# Nanobody mutations against a bacterial DUF3347 domain-containing protein

Target, a bacterial DUF3347 domain-containing protein: MHYLYCLAFIALAACGASEPVPPALAHYISAQEALAADDFDEAHNALQNLAQHADPALESLVQNAARGADITAVRAAFKPLSEEMIKGEIPDGYVRAYCSMADNDAGAHWIQRDQPRLMNPYFGATMLHCGVFKD

Starting nanobody, numbered sequentially along the chain: QVQLQESGGGLVQPGGSLRLSCAASGFTISDYNMYWVRQAPEKGLEWVSTIEAGSDETYYKDSVKGRFTVSRDNAKNTLYLQMNSLKPEDAAQYYCARFGSGRDTTLYRGQGTQVTVSS

A model of the two together, with the target as the first chain:
Amino acid sequence: MHYLYCLAFIALAACGASEPVPPALAHYISAQEALAADDFDEAHNALQNLAQHADPALESLVQNAARGADITAVRAAFKPLSEEMIKGEIPDGYVRAYCSMADNDAGAHWIQRDQPRLMNPYFGATMLHCGVFKD
Amino acid sequence: QVQLQESGGGLVQPGGSLRLSCAASGFTISDYNMYWVRQAPEKGLEWVSTIEAGSDETYYKDSVKGRFTVSRDNAKNTLYLQMNSLKPEDAAQYYCARFGSGRDTTLYRGQGTQVTVSS
Repeated sequence: MHYLYCLAFIALAACGASEPVPPALAHYISAQEALAADDFDEAHNALQNLAQHADPALESLVQNAARGADITAVRAAFKPLSEEMIKGEIPDGYVRAYCSMADNDAGAHWIQRDQPRLMNPYFGATMLHCGVFKD
Repeated sequence: QVQLQESGGGLVQPGGSLRLSCAASGFTISDYNMYWVRQAPEKGLEWVSTIEAGSDETYYKDSVKGRFTVSRDNAKNTLYLQMNSLKPEDAAQYYCARFGSGRDTTLYRGQGTQVTVSS
């Protein structure tokens, strides 16, 4: 039984939450979802927020993505950012994904929410469900 | 059972045209995003074109935009790719495809049809 049931009710159990999502991952996921939705403005906003929480390994990668002038430039910079993000521990509720046709068939990874379908940030509506789940 | 059958490939000279067909069975083609993908020898699959379910909005790889047109005939449950101004770089095995539903990430495709462009 999880403590989160809990605040007013310590004898009860979890309040429906798993472990907290790190701010950097939360903002990364907001960017990933915006790109999957073909939403440049929300992707840009999410990446600016990510920059405020980026550790040294991510700093230049996030800055490059946040400076993209259009969605194509953001997606190009999102790939190396994602390659660094996938090296870390992935909390419950999230999954690594890969699409071999992304980046002119060079392939690209991302992290997304663990949900029924792939939401490809490199293609958006063009090929939204392209990929495989990776553990 | 999802089944897709491509046809209409052949040999053409540069600048020529071909129309590919894809007969679908086991599902209603208009309910799914449908794709054309191609594979050249010793290469991976390459995305070519998409037609969206419902809206019939279309998308094309930059290198084929303006030359290729995807369409579907829902009464015949058939997808088409009209290919004009063919280039040697377009030579490949062409497949029509759809993705599985939910967590099924399979890209269902047929046997393909060969397009050869001789210079």

All structures and outcomes here were computed, so they reflect predictions rather than measured affinities.

## Round 1: Y35D + S101G + G102A

By prediction, the Y35D + S101G + G102A variant should bind far less tightly than the starting design, which remained the incumbent. In the binder, Y35 of CDR1 had rested against target M127, while in CDR3, S101 had no stable contact and G102 only grazed target P116 and R117. The variant could not be placed reliably on the target. Trading an aromatic ring for a short, charged group beside methionine was a plausible cause, but the three mutations were not separated.

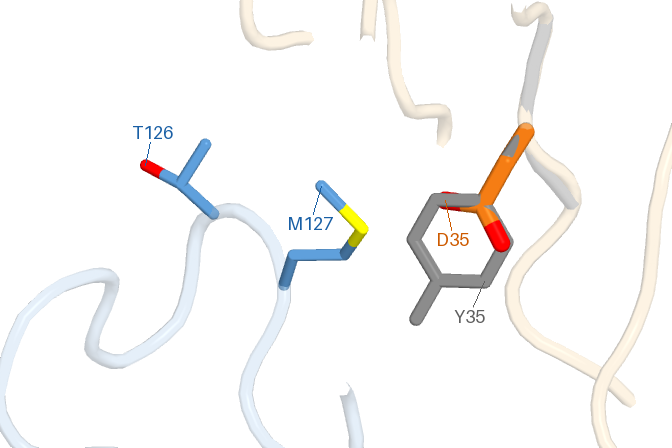
Y35D laid onto the incumbent's pose near target T126 and M127, with the old side chain in gray, the new one in orange and target residues in blue. These views use one predicted model apiece and draw its polar contacts as dashes; a bond that most other predictions lack is treated as absent in the text.

## Round 2: Y35A + Y59K + S101N

Y35A + Y59K + S101N seemed to diminish predicted affinity sharply. Binder Y35 had lain against target M127, and Y59 of CDR2 against target A125 and T126, whereas binder S101 had no lasting partner. No dependable binding mode emerged. Removing both rings probably stripped away too much packing surface, although neither could be blamed individually.

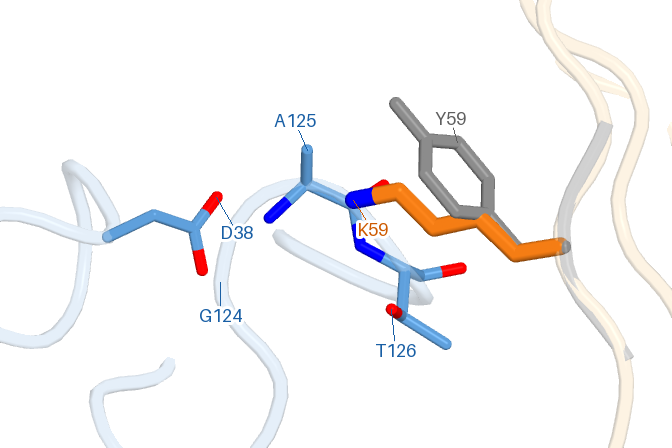
Y59K superimposed on the incumbent's pose, with target D38, G124, A125 and T126.

## Round 3: T105H

The T105H variant was predicted to lose affinity. In CDR3, T105 had nestled against target L118, V132 and F133. Histidine kept the L118 and F133 contacts and added a hydrogen bond to the backbone of target P116, but gave up V132.

Nearby, binder R103 lost its salt bridge to target D114 and its hydrogen bonds to the backbone of Q115 and P116. The larger ring appeared to gain its own bond at the expense of a more valuable network.

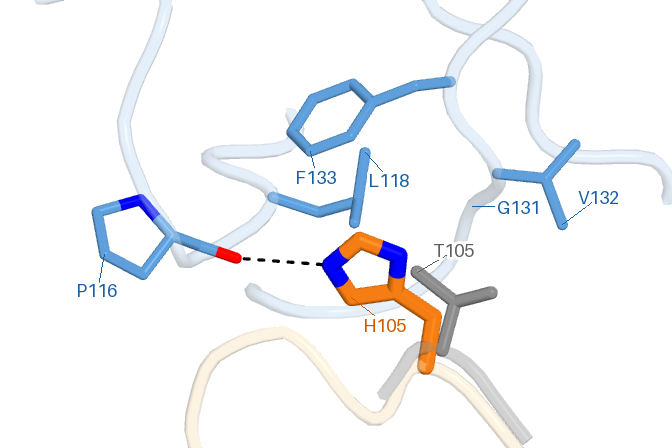
T105H among target P116, L118, V132 and F133.

## Round 4: F99Y

The F99Y variant was expected to bind far less tightly than the incumbent. F99 of CDR3 had packed against target M127, H129 and C130, and with tyrosine the placement of the binder became uncertain. Since only a hydroxyl was added, the site probably lacked either room for it or a partner to repay the cost of burying it.

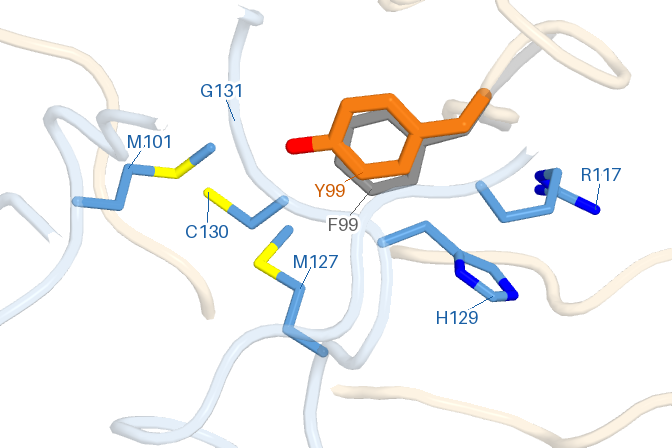
F99Y with target M101, R117, M127, H129, C130 and G131.

## Round 5: T50H + G102W + T105M

T50H + G102W + T105M appeared to cut modelled affinity severely. T50 of CDR2 had hydrogen-bonded to the backbone of target T126. Binder G102 had skimmed target P116 and R117, and binder T105 had met target L118, V132 and F133. All three replacements were larger, so crowding could explain why no convincing complex formed, though it was unclear which mattered.

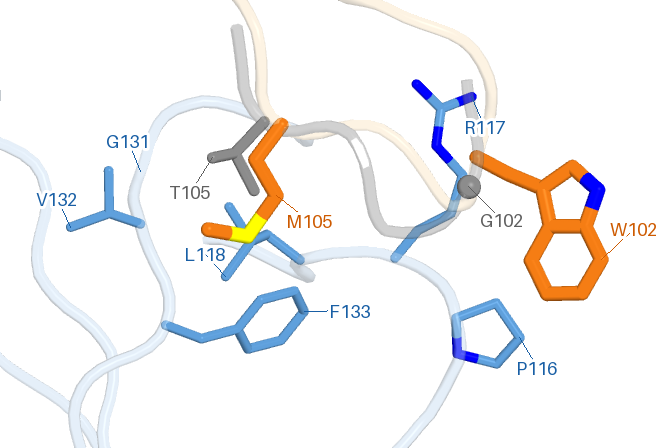
T105M and G102W laid onto the incumbent's pose near target P116, R117, L118, V132 and F133.

## Round 6: T50Q + G102T + R103M

The T50Q + G102T + R103M variant was predicted to lose much of its affinity, and it had no trustworthy pose. Methionine could not reproduce the salt bridge from R103 in CDR3 to target D114. Glutamine might also have been too long to keep the bond from binder position 50 to target T126, and threonine at binder position 102 would restrict a backbone that glycine had left flexible. Any of these could have contributed.

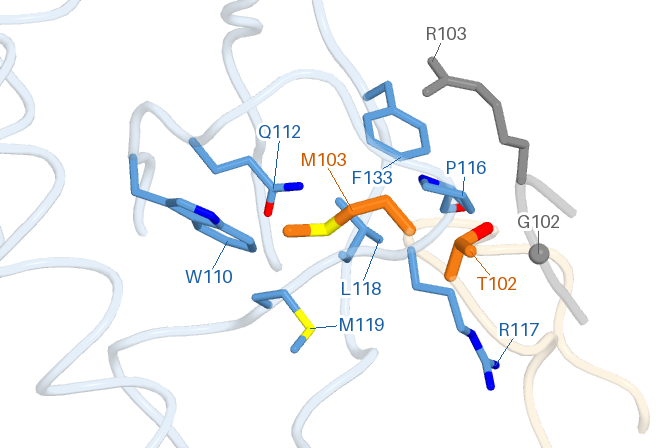
R103M and G102T overlaid on the incumbent's pose, with target residues including P116, R117, L118 and F133.

## Round 7: E52Q

According to the prediction, the E52Q variant should bind more tightly, and it became the incumbent. Position 52 in CDR2 only brushed target A125, before and after, so the contacts did not explain the gain. Glutamine has nearly the shape of glutamate without the charge, which may have made it cheaper to shield from water at the rim of the interface.

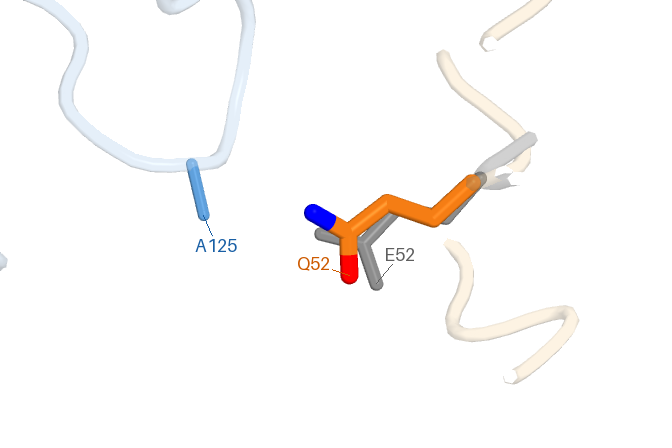
E52Q beside target A125.

## Round 8: R103L

Added to the E52Q incumbent, R103L seemed to diminish computed affinity greatly. The arginine had paired with target D114, hydrogen-bonded to the backbone of Q115 and P116, and lain against P116 and F133. With leucine, no reliable complex was found. Leucine offers hydrophobic surface but no charge or side-chain hydrogen bonds, suggesting that packing alone was insufficient here.

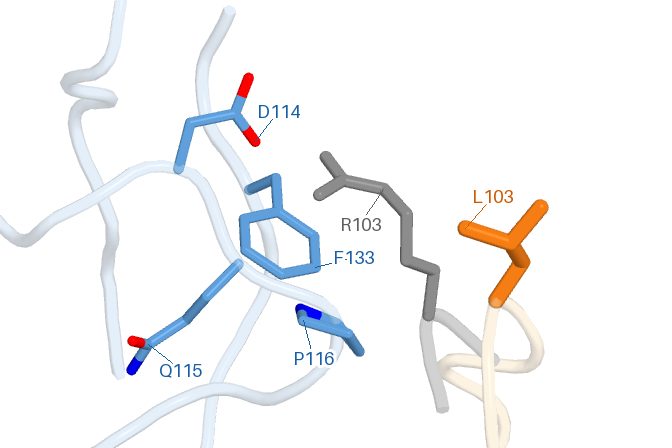
R103L laid onto the incumbent's pose, with target D114, Q115, P116 and F133.

## Round 9: Y35H

The Y35H variant was predicted to suffer a large loss of affinity. Where binder Y35 had contacted target M127, histidine lay against target M101 and hydrogen-bonded to target D105, with the nanobody in a different pose. These contacts therefore belonged to another arrangement altogether. The smaller, more polar ring apparently could not maintain the original one.

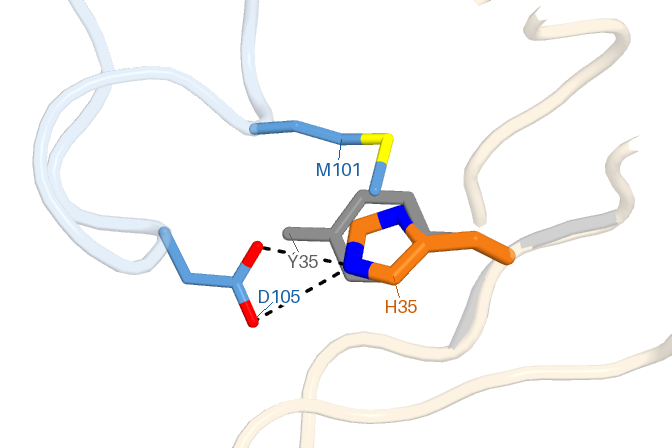
Y35H near target M101 and D105, with the old binder laid onto the new pose.

## Round 10: Q52E + E57A + R103K

The Q52E + E57A + R103K variant was expected to bind much less tightly than the incumbent. The contacts gave no clear reason. Binder K103 retained the arginine's interactions, including the salt bridge to target D114. In CDR2, position 52 still grazed target A125 and position 57 still had no steady partner. Q52E reversed the favorable mutation of round 7 and probably bore some of the cost, so the effect of lysine itself remained unresolved.

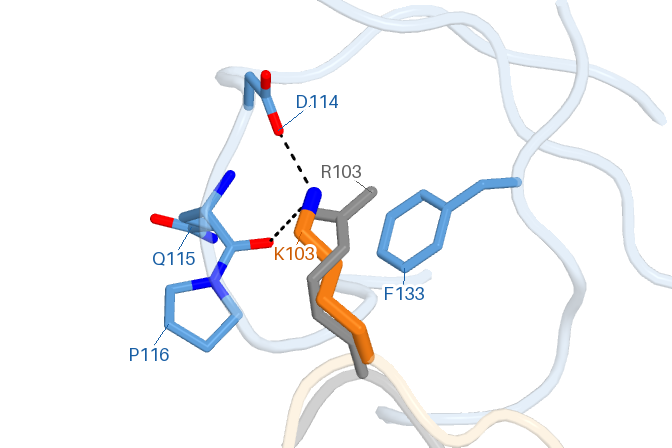
R103K with target D114, Q115, P116 and F133.

## Round 11: Y35R

Y35R appeared to reduce predicted affinity drastically. The CDR1 tyrosine had leaned on target M127, and the arginine variant found no well-defined position on the target. A long, flexible, charged side chain was probably a poor substitute for a flat ring against a nonpolar methionine.

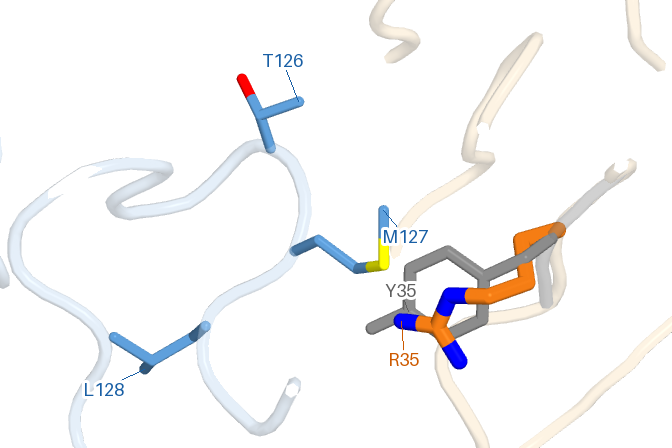
Y35R superimposed on the incumbent's pose near target T126, M127 and L128.

## Round 12: S30N + Q52L + E57I

The S30N + Q52L + E57I variant was predicted to gain affinity and was carried forward as the incumbent. Position 30 in CDR1 and position 57 in CDR2 had no stable target contact before or after, and L52 touched target A125 as lightly as Q52 had. Binder T50 even lost some packing against target T126, while keeping its hydrogen bond.

The contacts thus left the gain unexplained. A less acidic, more hydrophobic CDR2 may have helped, but no single mutation could be credited.

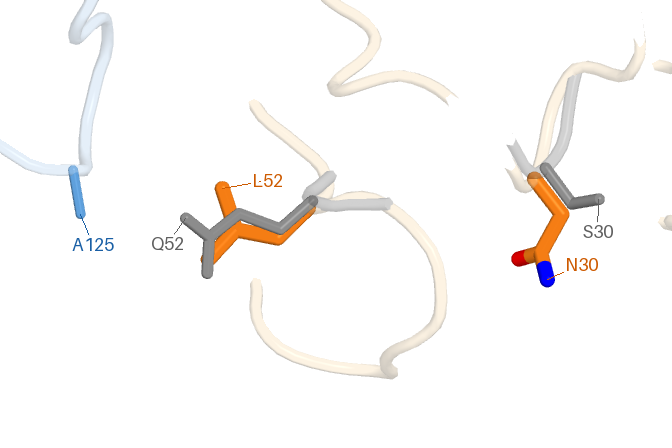
Q52L and S30N, shown with target A125.

## Round 13: Y35S + Y59K + R103W

As modelled, the Y35S + Y59K + R103W variant should bind far less tightly than the incumbent. Binder S35 scarcely reached target T126 and M127, and K59 held on to target T126 but not A125. W103 spread over target D114, Q115, P116 and F133 and kept the backbone bond to P116, but lacked the salt bridge and the bond to Q115. Binder G100 also lost its backbone hydrogen bond to target R117.

Elsewhere, binder N33 gained a hydrogen bond to the backbone of target A125, and binder T50 and L52 settled against target T126 and A125, respectively. These additions apparently could not offset the losses.

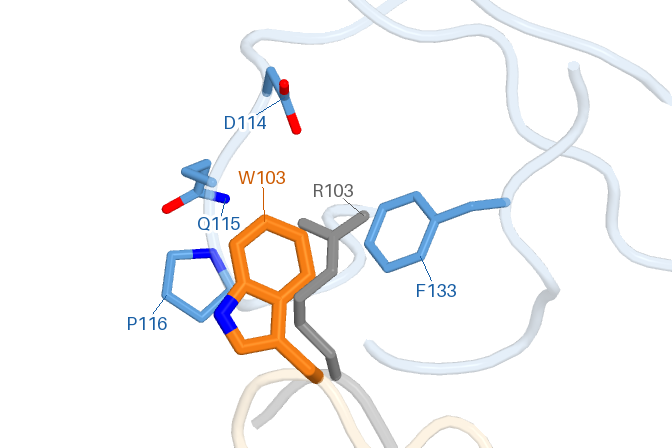
R103W with target D114, Q115, P116 and F133.

## Round 14: T105M

T105M on its own seemed to diminish predicted affinity steeply. In CDR3, methionine met target L118, V132 and F133 just as threonine had, so the contacts did not account for the drop. Taken with T105H, the result suggested that this hydrophobic patch suited a compact side chain better than a larger one.

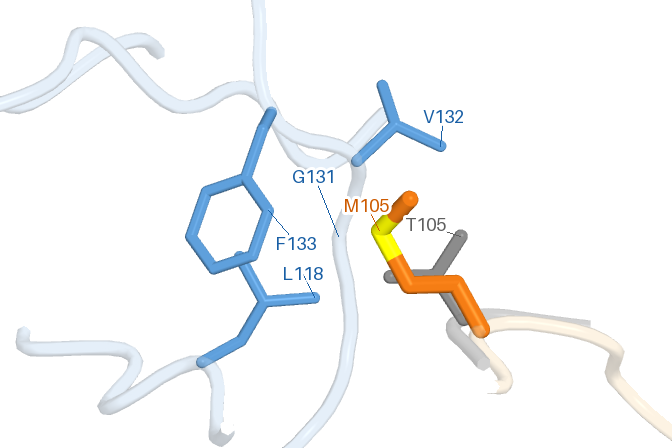
T105M among target L118, G131, V132 and F133.

## Round 15: Y35W

The Y35W variant was predicted to lose a great deal of affinity. Tyrosine in CDR1 had packed against target M127, whereas tryptophan left the binder without a credible pose. Aromatic character alone was apparently not enough, and the larger indole may not have fitted.

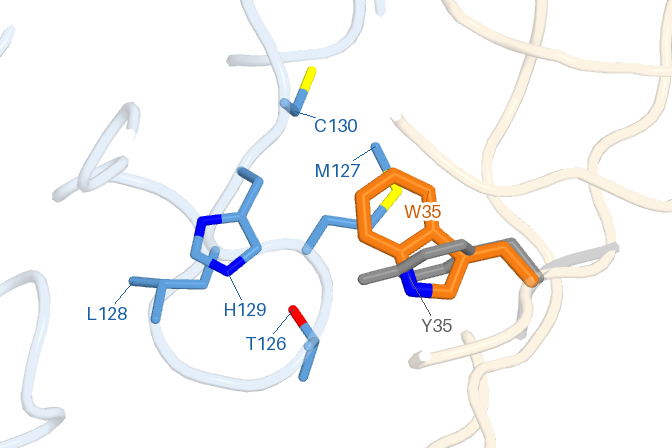
Y35W with target T126, M127, L128, H129 and C130.

## The final design: S30N + E52L + E57I

The best design was the incumbent from round 12, which differed from the start by S30N + E52L + E57I. It was predicted to bind far better than the starting nanobody, and its interface was modelled with confidence.

Final nanobody: QVQLQESGGGLVQPGGSLRLSCAASGFTINDYNMYWVRQAPEKGLEWVSTILAGSDITYYKDSVKGRFTVSRDNAKNTLYLQMNSLKPEDAAQYYCARFGSGRDTTLYRGQGTQVTVSS

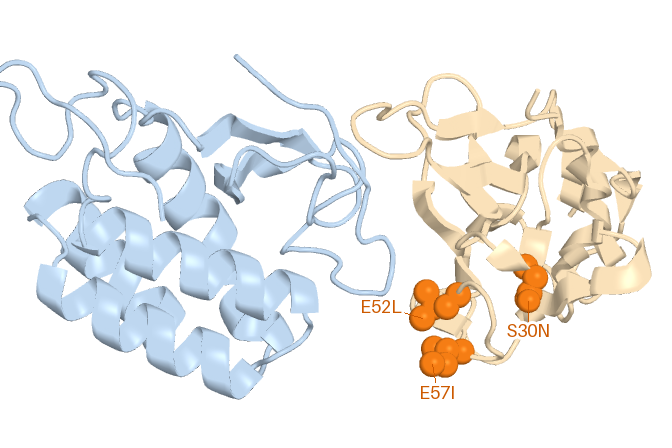
The whole final complex, with the target in pale blue, the binder in pale orange and the side chains that differ from the start as orange spheres.

## What this target wants from a binder

The predictions favored preserving the contacts with two loop surfaces of the target. Around target M127, the binder relied on aromatic rings: Y35 against M127, F99 against M127, H129 and C130, Y59 against A125 and T126, and framework W47 against F123, T126 and M127. Binder T50 added a hydrogen bond to the target T126 backbone. Single mutations supported tyrosine at 35 and phenylalanine at 99. The evidence was weaker for T50 and Y59, which changed only in combinations, and W47 was never varied.

On the second surface, the predictions favored arginine at binder position 103 to engage target D114 and the adjoining backbone, and a compact threonine at 105 against target L118, V132 and F133. The backbone of binder G100 bonded to target R117. Separately, framework E46 remained close to the like-charged target D105, and the effect of relieving that pairing went untested.

Predicted gains came from the periphery, with an uncharged residue at binder position 52 and, as a set, N30, L52 and I57. The changes to avoid, on these predictions, were replacing the binder's Y35, adding a hydroxyl to F99, removing the charge of R103 and enlarging T105.